User: The target is a TIGR02450 family Trp-rich protein from Gammaproteobacteria: MRKLNPEKLYHSKWTAAVVQNKQKHFLVTRLIRDDQDNIVACEIEAVINRKSRQIDWRELCDPTCWEQGWQ

The starting antibody Fv, numbered sequentially along each chain: VH: EVQLQESGAELVRPGTSVKMSCKAAGYTSTSSFIGWVKQRPGHGLEWIGDIDLDDGDANYNEKFKGKATLTADTSSSTAYMQLSSLTSEDSALYYCARRKGLMGPYYQYWGQGTLVTVSA VL: DIVMTQSPASLSASVGETVTITCRASENIRNRLTWYQQKQGKSPQLLVYNANILHEGVPSRFSGSGSGTQFSLKINSLQPEDFGSYYCQHTYRLPLTFGTGTKLEIK

Backbone model:
């Protein structure tokens, strides 16, 4: 598991380990906070079609699912 | 922890259709694709396709296009598979499966299987 | 489509023996190879992913190796609970095809 500072995830670039629906490269476009101001999730956007979805930001810590940067 | 609950066994006649469901329970916050897998004795495991629970966008193994139709109800986190024009070749155990996270390299969670028996 | 061929199709072995199951891909899939174990009447269970990474809780007597087109699953010192069927799967591109399967039986 890589260590990430969730406060610095905005605009970070990611590559999916398994390309699905031609969605390989992603950009973090929003940070999502709970009632106690903790970051709990982020929105990621597929570069190819701009499709956005919410994930738990801790998923980005798993190198088997995500590579950091656009590879 | 995510659990996948599949609908019950089906006994159906040739030429008809059947629709089965796969409901995700024990939710994590991560959206995912639900895959479908066919298992027959002597044929191992066959990947049918998958569907995005966020928008219902489906991908199919070419072998199963025209046979299987994948749909989703995103509000209930439920995926469906319909098999049409049933023959004895469609008698099988059908699994749904989900990855840990959106783009994981393996199916971490599996349903218990839906047994379909096509009998005249 | 990428064709995944396992060998042997079936194998008989005794408790305590070491066995090796192979999986061949029809194209280079890098390290995108997953091994599953399926016991009679149960859903498949993850053993190894990315060719050689053991899933959490899998006994260390299991090991995966290989890359490209040739992959192996090795089981050292077989235990009674290891008998069942083994499948490889690639996750390189759609369709995500499975291997033909290997049934491991007690001798």
């Amino acid at each position: 598991m890589r260590k990430l500072n969730p406060e610095k995830l905005y605009h970070s670039k990611w590559t999916a380990a398994v390309v699905q629906n031609k969605q390989k490269h992603f950009l973090v476009t929003r940070l999502i906070r709970d009632d106690q101001d903790n970051i709990v999730a982020c929105e990621i956007e597929a570069v190819i079609n701009r499709k956005s979805r919410q994930i738990d930001w801790r998923e980005l810590c798993d190198p088997t699912c995500w590579e950091q940067g656009w590879q | 922890e995510v659990q996948l609950q599949e609908s019950g066994a089906e006994l159906v006649r040739p030429g008809t259709s059947v629709k089965m469901s796969c409901k995700a329970a024990g939710y994590t916050s991560t959206s995912s694709f639900i895959g479908w897998v066919k298992q027959r004795p002597g044929h191992g495991l066959e990947w049918i396709g998958d569907i995005d629970l966020d928008d219902g966008d489906a991908n199919y193994n070419e072998k199963f296009k025209g046979k299987a139709t994948l749909t989703a109800d995103t509000s209930s986190s439920t995926a469906y598979m319909q098999l049409s024009s049933l023959t004895s070749e469609d008698s099988a155990l059908y699994y749904c499966a989900r990855r840990k996270g959106l783009m994981g390299p393996y199916y971490q969670y599996w349903g218990q299987g839906t047994l379909v028996t096509v009998s005249a | 489509d990428i064709v995944m061929t396992q060998s042997p199709a079936s194998l008989s072995a005794s408790v305590g023996e070491t066995v090796t199951i192979t999986c061949r891909a029809s194209e280079n899939i890098r390290n995108r190879l997953t091994w599953y174990q399926q016991k009679q009447g149960k859903s498949p269970q993850l053993l190894v992913y990315n060719a050689n990474i053991l899933h959490e809780g899998v006994p260390s007597r299991f090991s995966g190796s290989g890359s490209g087109t040739q992959f192996s699953l090795k089981i050292n010192s077989l235990q009674p609970e290891d008998f069942g069927s083994y499948y490889c799967q690639h996750t390189y591109r759609l369709p995500l095809t499975f291997g033909t399967g290997t049934k491991l039986e007690i001798k």

All structures and binding outcomes here are computed predictions, not measurements.

My colleague expects heavy L102Y to weaken binding. Is that so?

Model: Yes, predicted binding is weaker. Heavy L102, in CDR-H3, rests against target R53, and its backbone hydrogen-bonds to target E59. With tyrosine, no reliable pose emerges, perhaps because this loop cannot accommodate the ring. The starting design remains the parent.

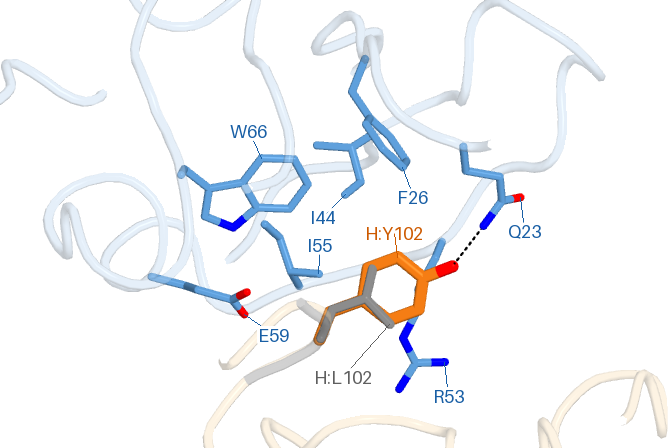
Heavy L102Y, old side chain gray and new orange, with target F26, R53, E59 and W66 in blue. In every panel, a dashed line is a polar contact in that particular model; the text counts only contacts that most of the models share.

User: True or false: heavy G101S would boost predicted affinity.

Model: False; predicted affinity falls, so the parent stays. Heavy G101 in CDR-H3 only grazes target E59, and the serine variant cannot be placed confidently. So slight a contact does not explain the loss.

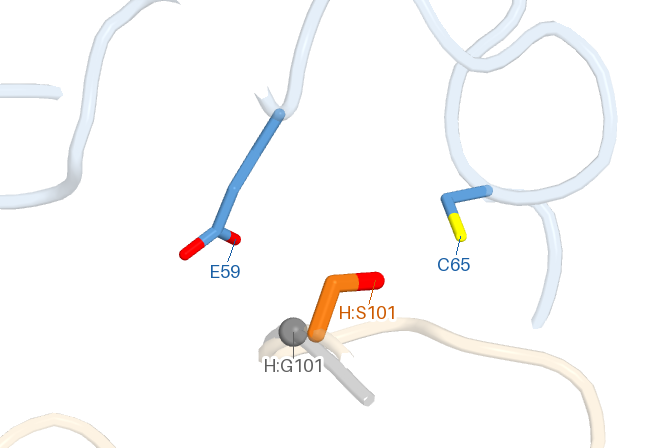
Heavy G101S with target E59 and C65.

User: Could you check whether heavy L102Y+G104R+P105L makes a stronger predicted partner?

Model: Yes, a far stronger one in the predictions, and it becomes the parent. The pose shifts, and heavy Y102 nestles against target Q20, F26, R53 and W66, plausible company for an aromatic ring. Its backbone bonds to target Q20 and E59. Heavy 104 goes from brushing target V18 and C65 to brushing E59, while heavy 105 moves from target T64 to the nonpolar V18.

Heavy S31 gains a backbone bond to target Q54, and heavy D55 and D57 gain salt bridges to target R53 and K51, respectively. Heavy F33 and D50 lose their hold on target Q20, and heavy D52 loses target K51. Tyrosine alone hurt, so credit belongs to the combination.

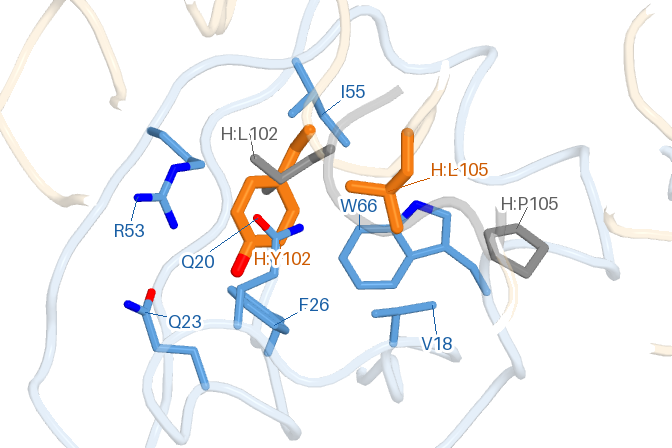
Heavy L102Y and P105L with target V18, Q20, F26, R53 and W66.

User: Is heavy Y102D expected to bind more poorly than this parent, as my colleague thinks?

Model: Yes, predicted binding is far poorer, with no dependable pose, and the parent stands. Aspartate removes the ring lying against target F26 and W66, and may bring a negative charge near target E59.

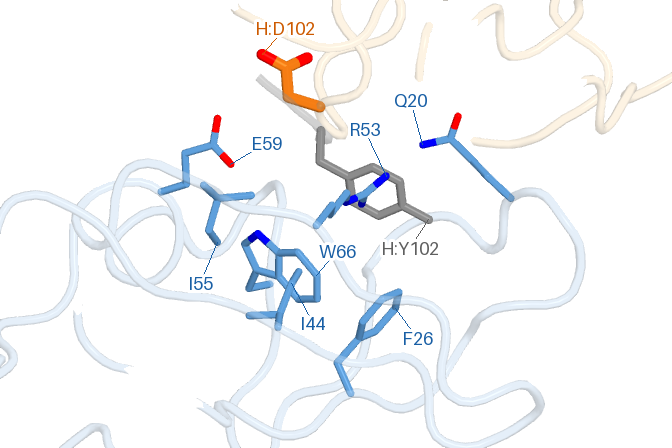
Heavy Y102D with target F26, R53, E59 and W66.

User: True or false: heavy S31P+Y102E+L105W would raise computed affinity.

Model: False; computed affinity drops sharply, no pose is trustworthy, and the variant is discarded. Proline could disturb CDR-H1's backbone bond to target Q54, glutamate forfeits the aromatic packing, and tryptophan may crowd target V18. Their effects cannot be separated.

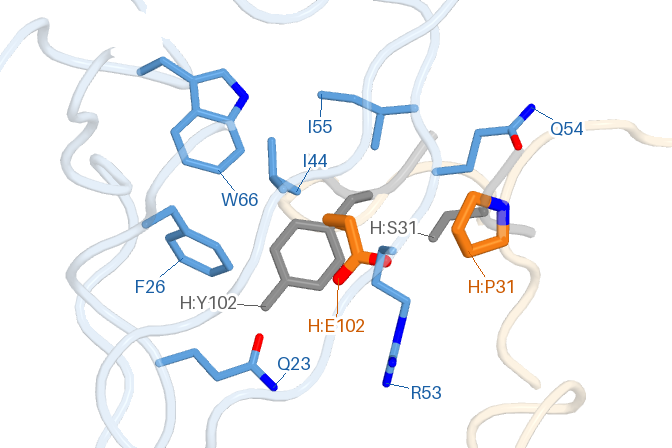
Heavy Y102E and S31P with target F26, R53, Q54 and W66.

User: Does heavy R99Y + heavy Y102D + light R93A give a stronger modelled partner?

Model: No, it is modelled as far weaker, with an uncertain pose, so the parent is kept. In the parent, heavy R99 in CDR-H3 hydrogen-bonds to target Q20, while light R93 in CDR-L3 merely skims target V18. Heavy Y102D was very damaging alone, so this says little about the other replacements.

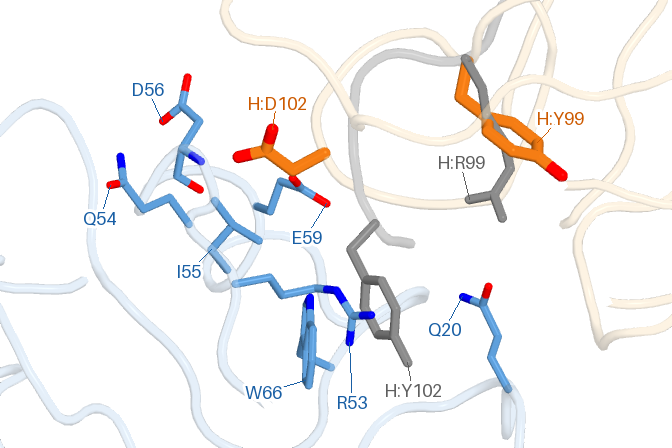
Heavy Y102D and R99Y, laid onto the parent's pose, with target Q20, R53, E59 and W66.

User: My colleague expects heavy M103Y to bind less well. Do the predictions agree?

Model: Yes, they show a large loss, and methionine stays. Heavy M103 in CDR-H3 fits against target A16, A17, V18, C65 and W66, with a backbone bond to target E59. Tyrosine yields no convincing pose; this mostly nonpolar patch may suit a slim, flexible side chain.

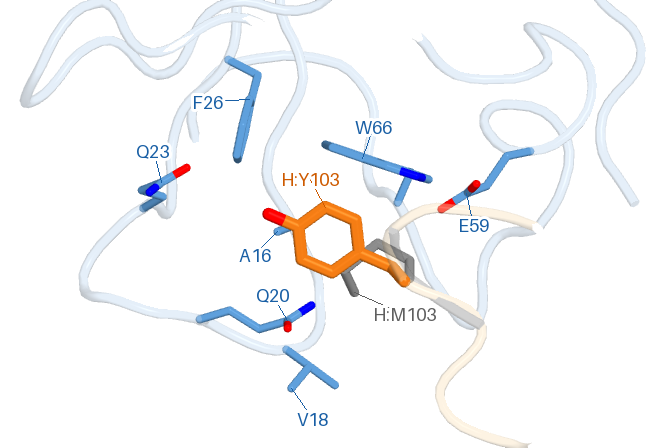
Heavy M103Y with target A16, V18, E59 and W66.

User: True or false: heavy Y102N would improve expected affinity.

Model: False; expected affinity falls steeply, the pose is unresolved, and tyrosine stays. Asparagine is neutral, so charge alone probably does not explain the aspartate result. Both lose the ring's broad contact with target Q20, F26, R53 and W66.

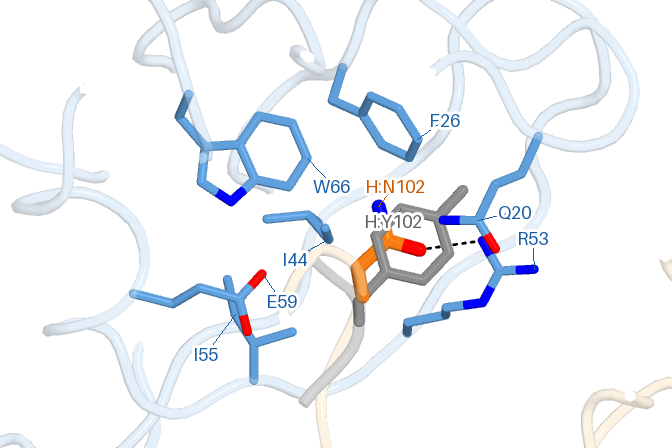
Heavy Y102N with target Q20, F26, R53 and W66.

User: Could you check whether heavy T30L + heavy F33I + light R32H strengthens predicted binding?

Model: It is predicted to be about equivalent, so the parent is unchanged. In CDR-H1, heavy 30 loses steady contact with target Q54 and I55, and heavy 33 its faint touch on target Q20. In CDR-L1, light H32 still leans on target T64 but lacks arginine's bond to that backbone. Bonds from heavy S31 to target Q54 and heavy N59 to target Q20 also vanish. The contacts do not explain why this costs so little.

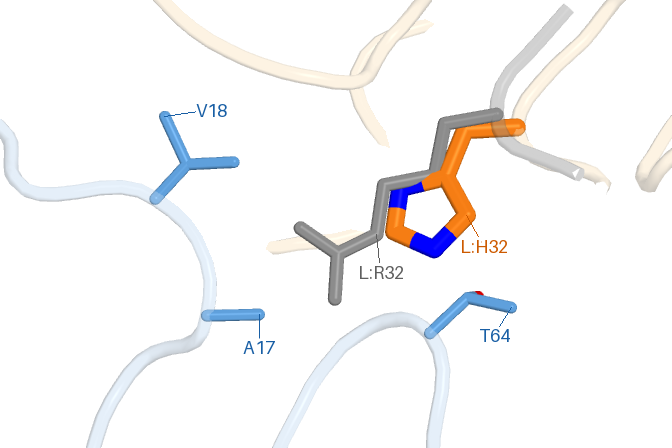
Light R32H with target A17, V18 and T64.

User: Is heavy T30K+Y102T+M103L predicted to bind more poorly, as my colleague suspects?

Model: Yes, the predicted loss is large, no clear pose forms, and the variant is dropped. It alters the residues meeting target Q54 and I55, the F26 and W66 patch, and the surface around A16. Losing the tyrosine is a plausible cause, but nothing here isolates it.

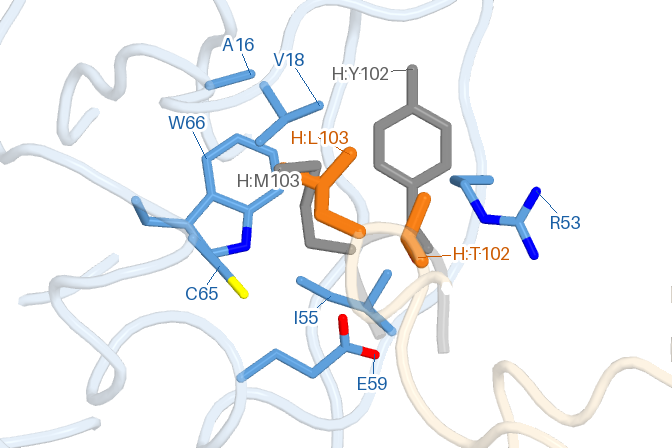
Heavy M103L and Y102T with target A16, V18, R53 and W66.

User: True or false: heavy D52E would increase modelled affinity.

Model: True, modelled affinity rises, and this variant becomes the parent. Heavy 52, in CDR-H2, forms a salt bridge with target R53 before and after. Glutamate keeps the charge and reaches farther, which may give that bridge better geometry.

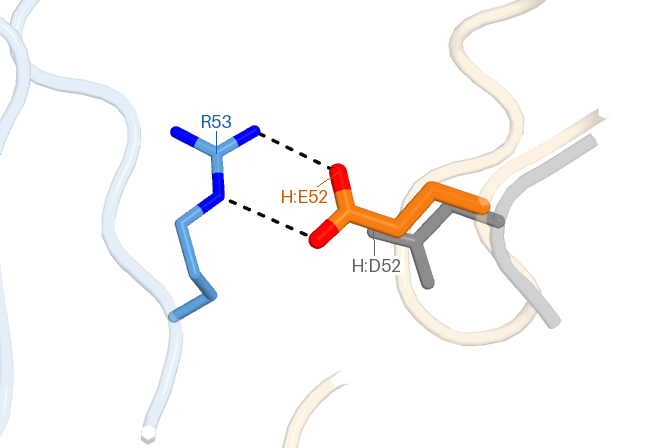
Heavy D52E with target R53.

User: On this parent, does heavy G101S make a stronger predicted partner?

Model: No, predicted binding is comparable, and glycine stays. Serine turns a glancing contact with target E59 into a hydrogen bond, and heavy R104 gains a salt bridge to target D62. Among other shifts, heavy D55 loses its bridge to target R53, and heavy Y102 its backbone bond to target E59. Gains and losses may cancel. This replacement hurt the starting design, so context appears to matter.

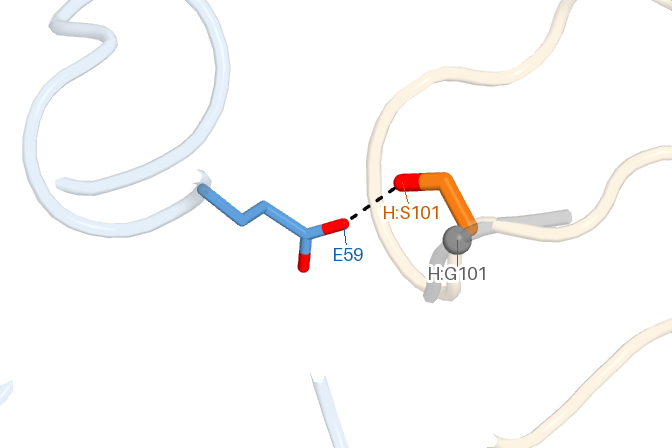
Heavy G101S with target E59.

User: My colleague expects weaker binding from heavy D57R. Is that the prediction?

Model: Yes, it is predicted to be weaker, so aspartate remains. Heavy D57 in CDR-H2 hydrogen-bonds to target Q23 and forms a salt bridge with target K51. Arginine puts a positive charge beside that lysine, probably repelling it. Bonds from heavy A58 to target N21 and heavy N59 to target Q20 disappear too.

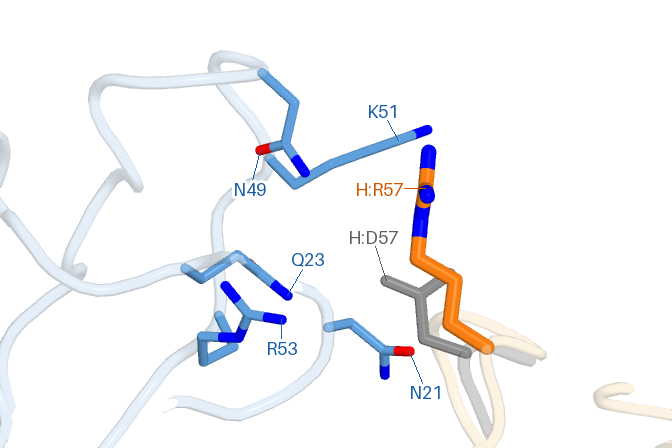
Heavy D57R with target N21, Q23 and K51.

User: True or false: heavy N59T would boost computed affinity.

Model: False; computed affinity stays about level, and the parent holds. This CDR-H2 position switches its hydrogen bond from target Q20 to N21. Nearby, heavy F33 gains packing against target R53 while heavy D55 loses its salt bridge there. With the other rearrangements, this looks like an even trade.

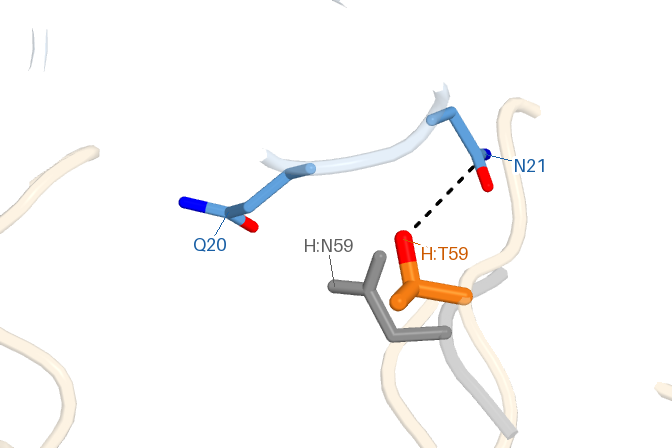
Heavy N59T with target Q20 and N21.

User: Could you check whether heavy T30N+D57Q+M103H gives a stronger modelled partner?

Model: It is modelled as far weaker and is not kept. Heavy N30 swaps packing against target Q54 and I55 for a hydrogen bond to Q54. Heavy Q57 rests on target N21, giving up the K51 salt bridge and Q23 bond. Heavy H103 loses target A16 but bonds to the backbone of target V18 and C65. Heavy D55 also loses its bridge to target R53. New hydrogen bonds apparently cannot offset lost charge pairing and nonpolar fit, though no single replacement can be blamed.

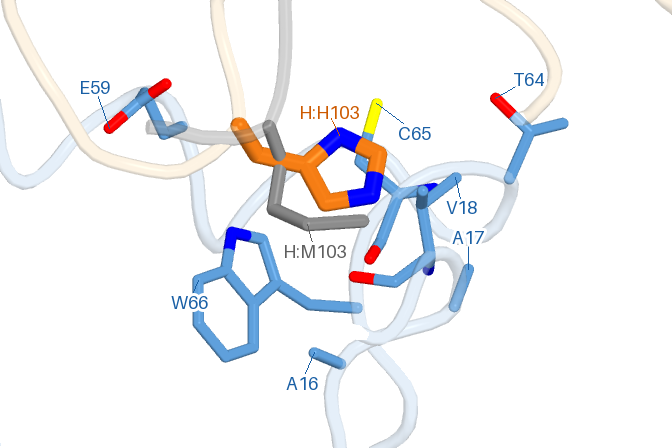
Heavy M103H with target A16, V18, C65 and W66.

User: Is light R32V expected to bind more poorly, as my colleague thinks?

Model: No, it is predicted to bind more strongly and is carried forward. Valine gives up the hydrogen bond to the backbone of target T64 but still sits against that residue, while heavy N59 gains packing against target Q20. Histidine also lost this bond, in a combined variant that came out level. The bond seems dispensable, and a compact side chain may fit better.

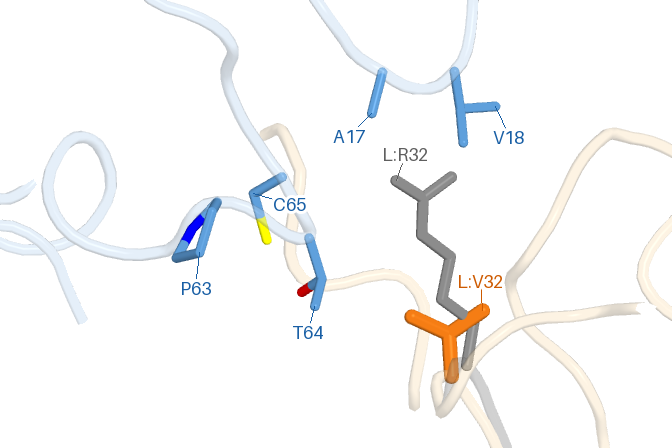
Light R32V with target V18, P63 and T64.

User: Which design comes out best, and what does this target want from a binder?

Model: Heavy D52E+L102Y+G104R+P105L with light R32V is predicted to bind far better than the start, with a confidently modelled interface: VH: EVQLQESGAELVRPGTSVKMSCKAAGYTSTSSFIGWVKQRPGHGLEWIGDIELDDGDANYNEKFKGKATLTADTSSSTAYMQLSSLTSEDSALYYCARRKGYMRLYYQYWGQGTLVTVSA VL: DIVMTQSPASLSASVGETVTITCRASENIRNVLTWYQQKQGKSPQLLVYNANILHEGVPSRFSGSGSGTQFSLKINSLQPEDFGSYYCQHTYRLPLTFGTGTKLEIK

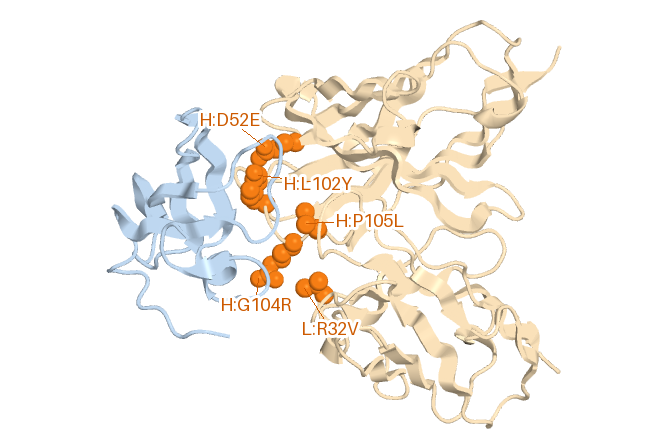
The whole final complex, target pale blue and binder pale orange, with side chains that differ from the start as orange spheres.

The predictions favor a CDR-H3 core with aromatic heavy Y102 against target F26, R53 and W66, and flexible, nonpolar heavy M103 across target A16 to V18, C65 and W66. The tyrosine paid off only alongside heavy R104 and L105, the latter covering target V18.

Around that core, they favor acidic heavy E52, D55 and D57 facing target R53 and K51, and compact light V32 against target T64. Heavy S31, N59 and R99 add hydrogen bonds to target Q54, N21 and Q20, though heavy 59 also accepts threonine.

They argue against small polar or acidic residues at heavy 102, tyrosine and possibly other rings at heavy 103, and positive charge at heavy 57.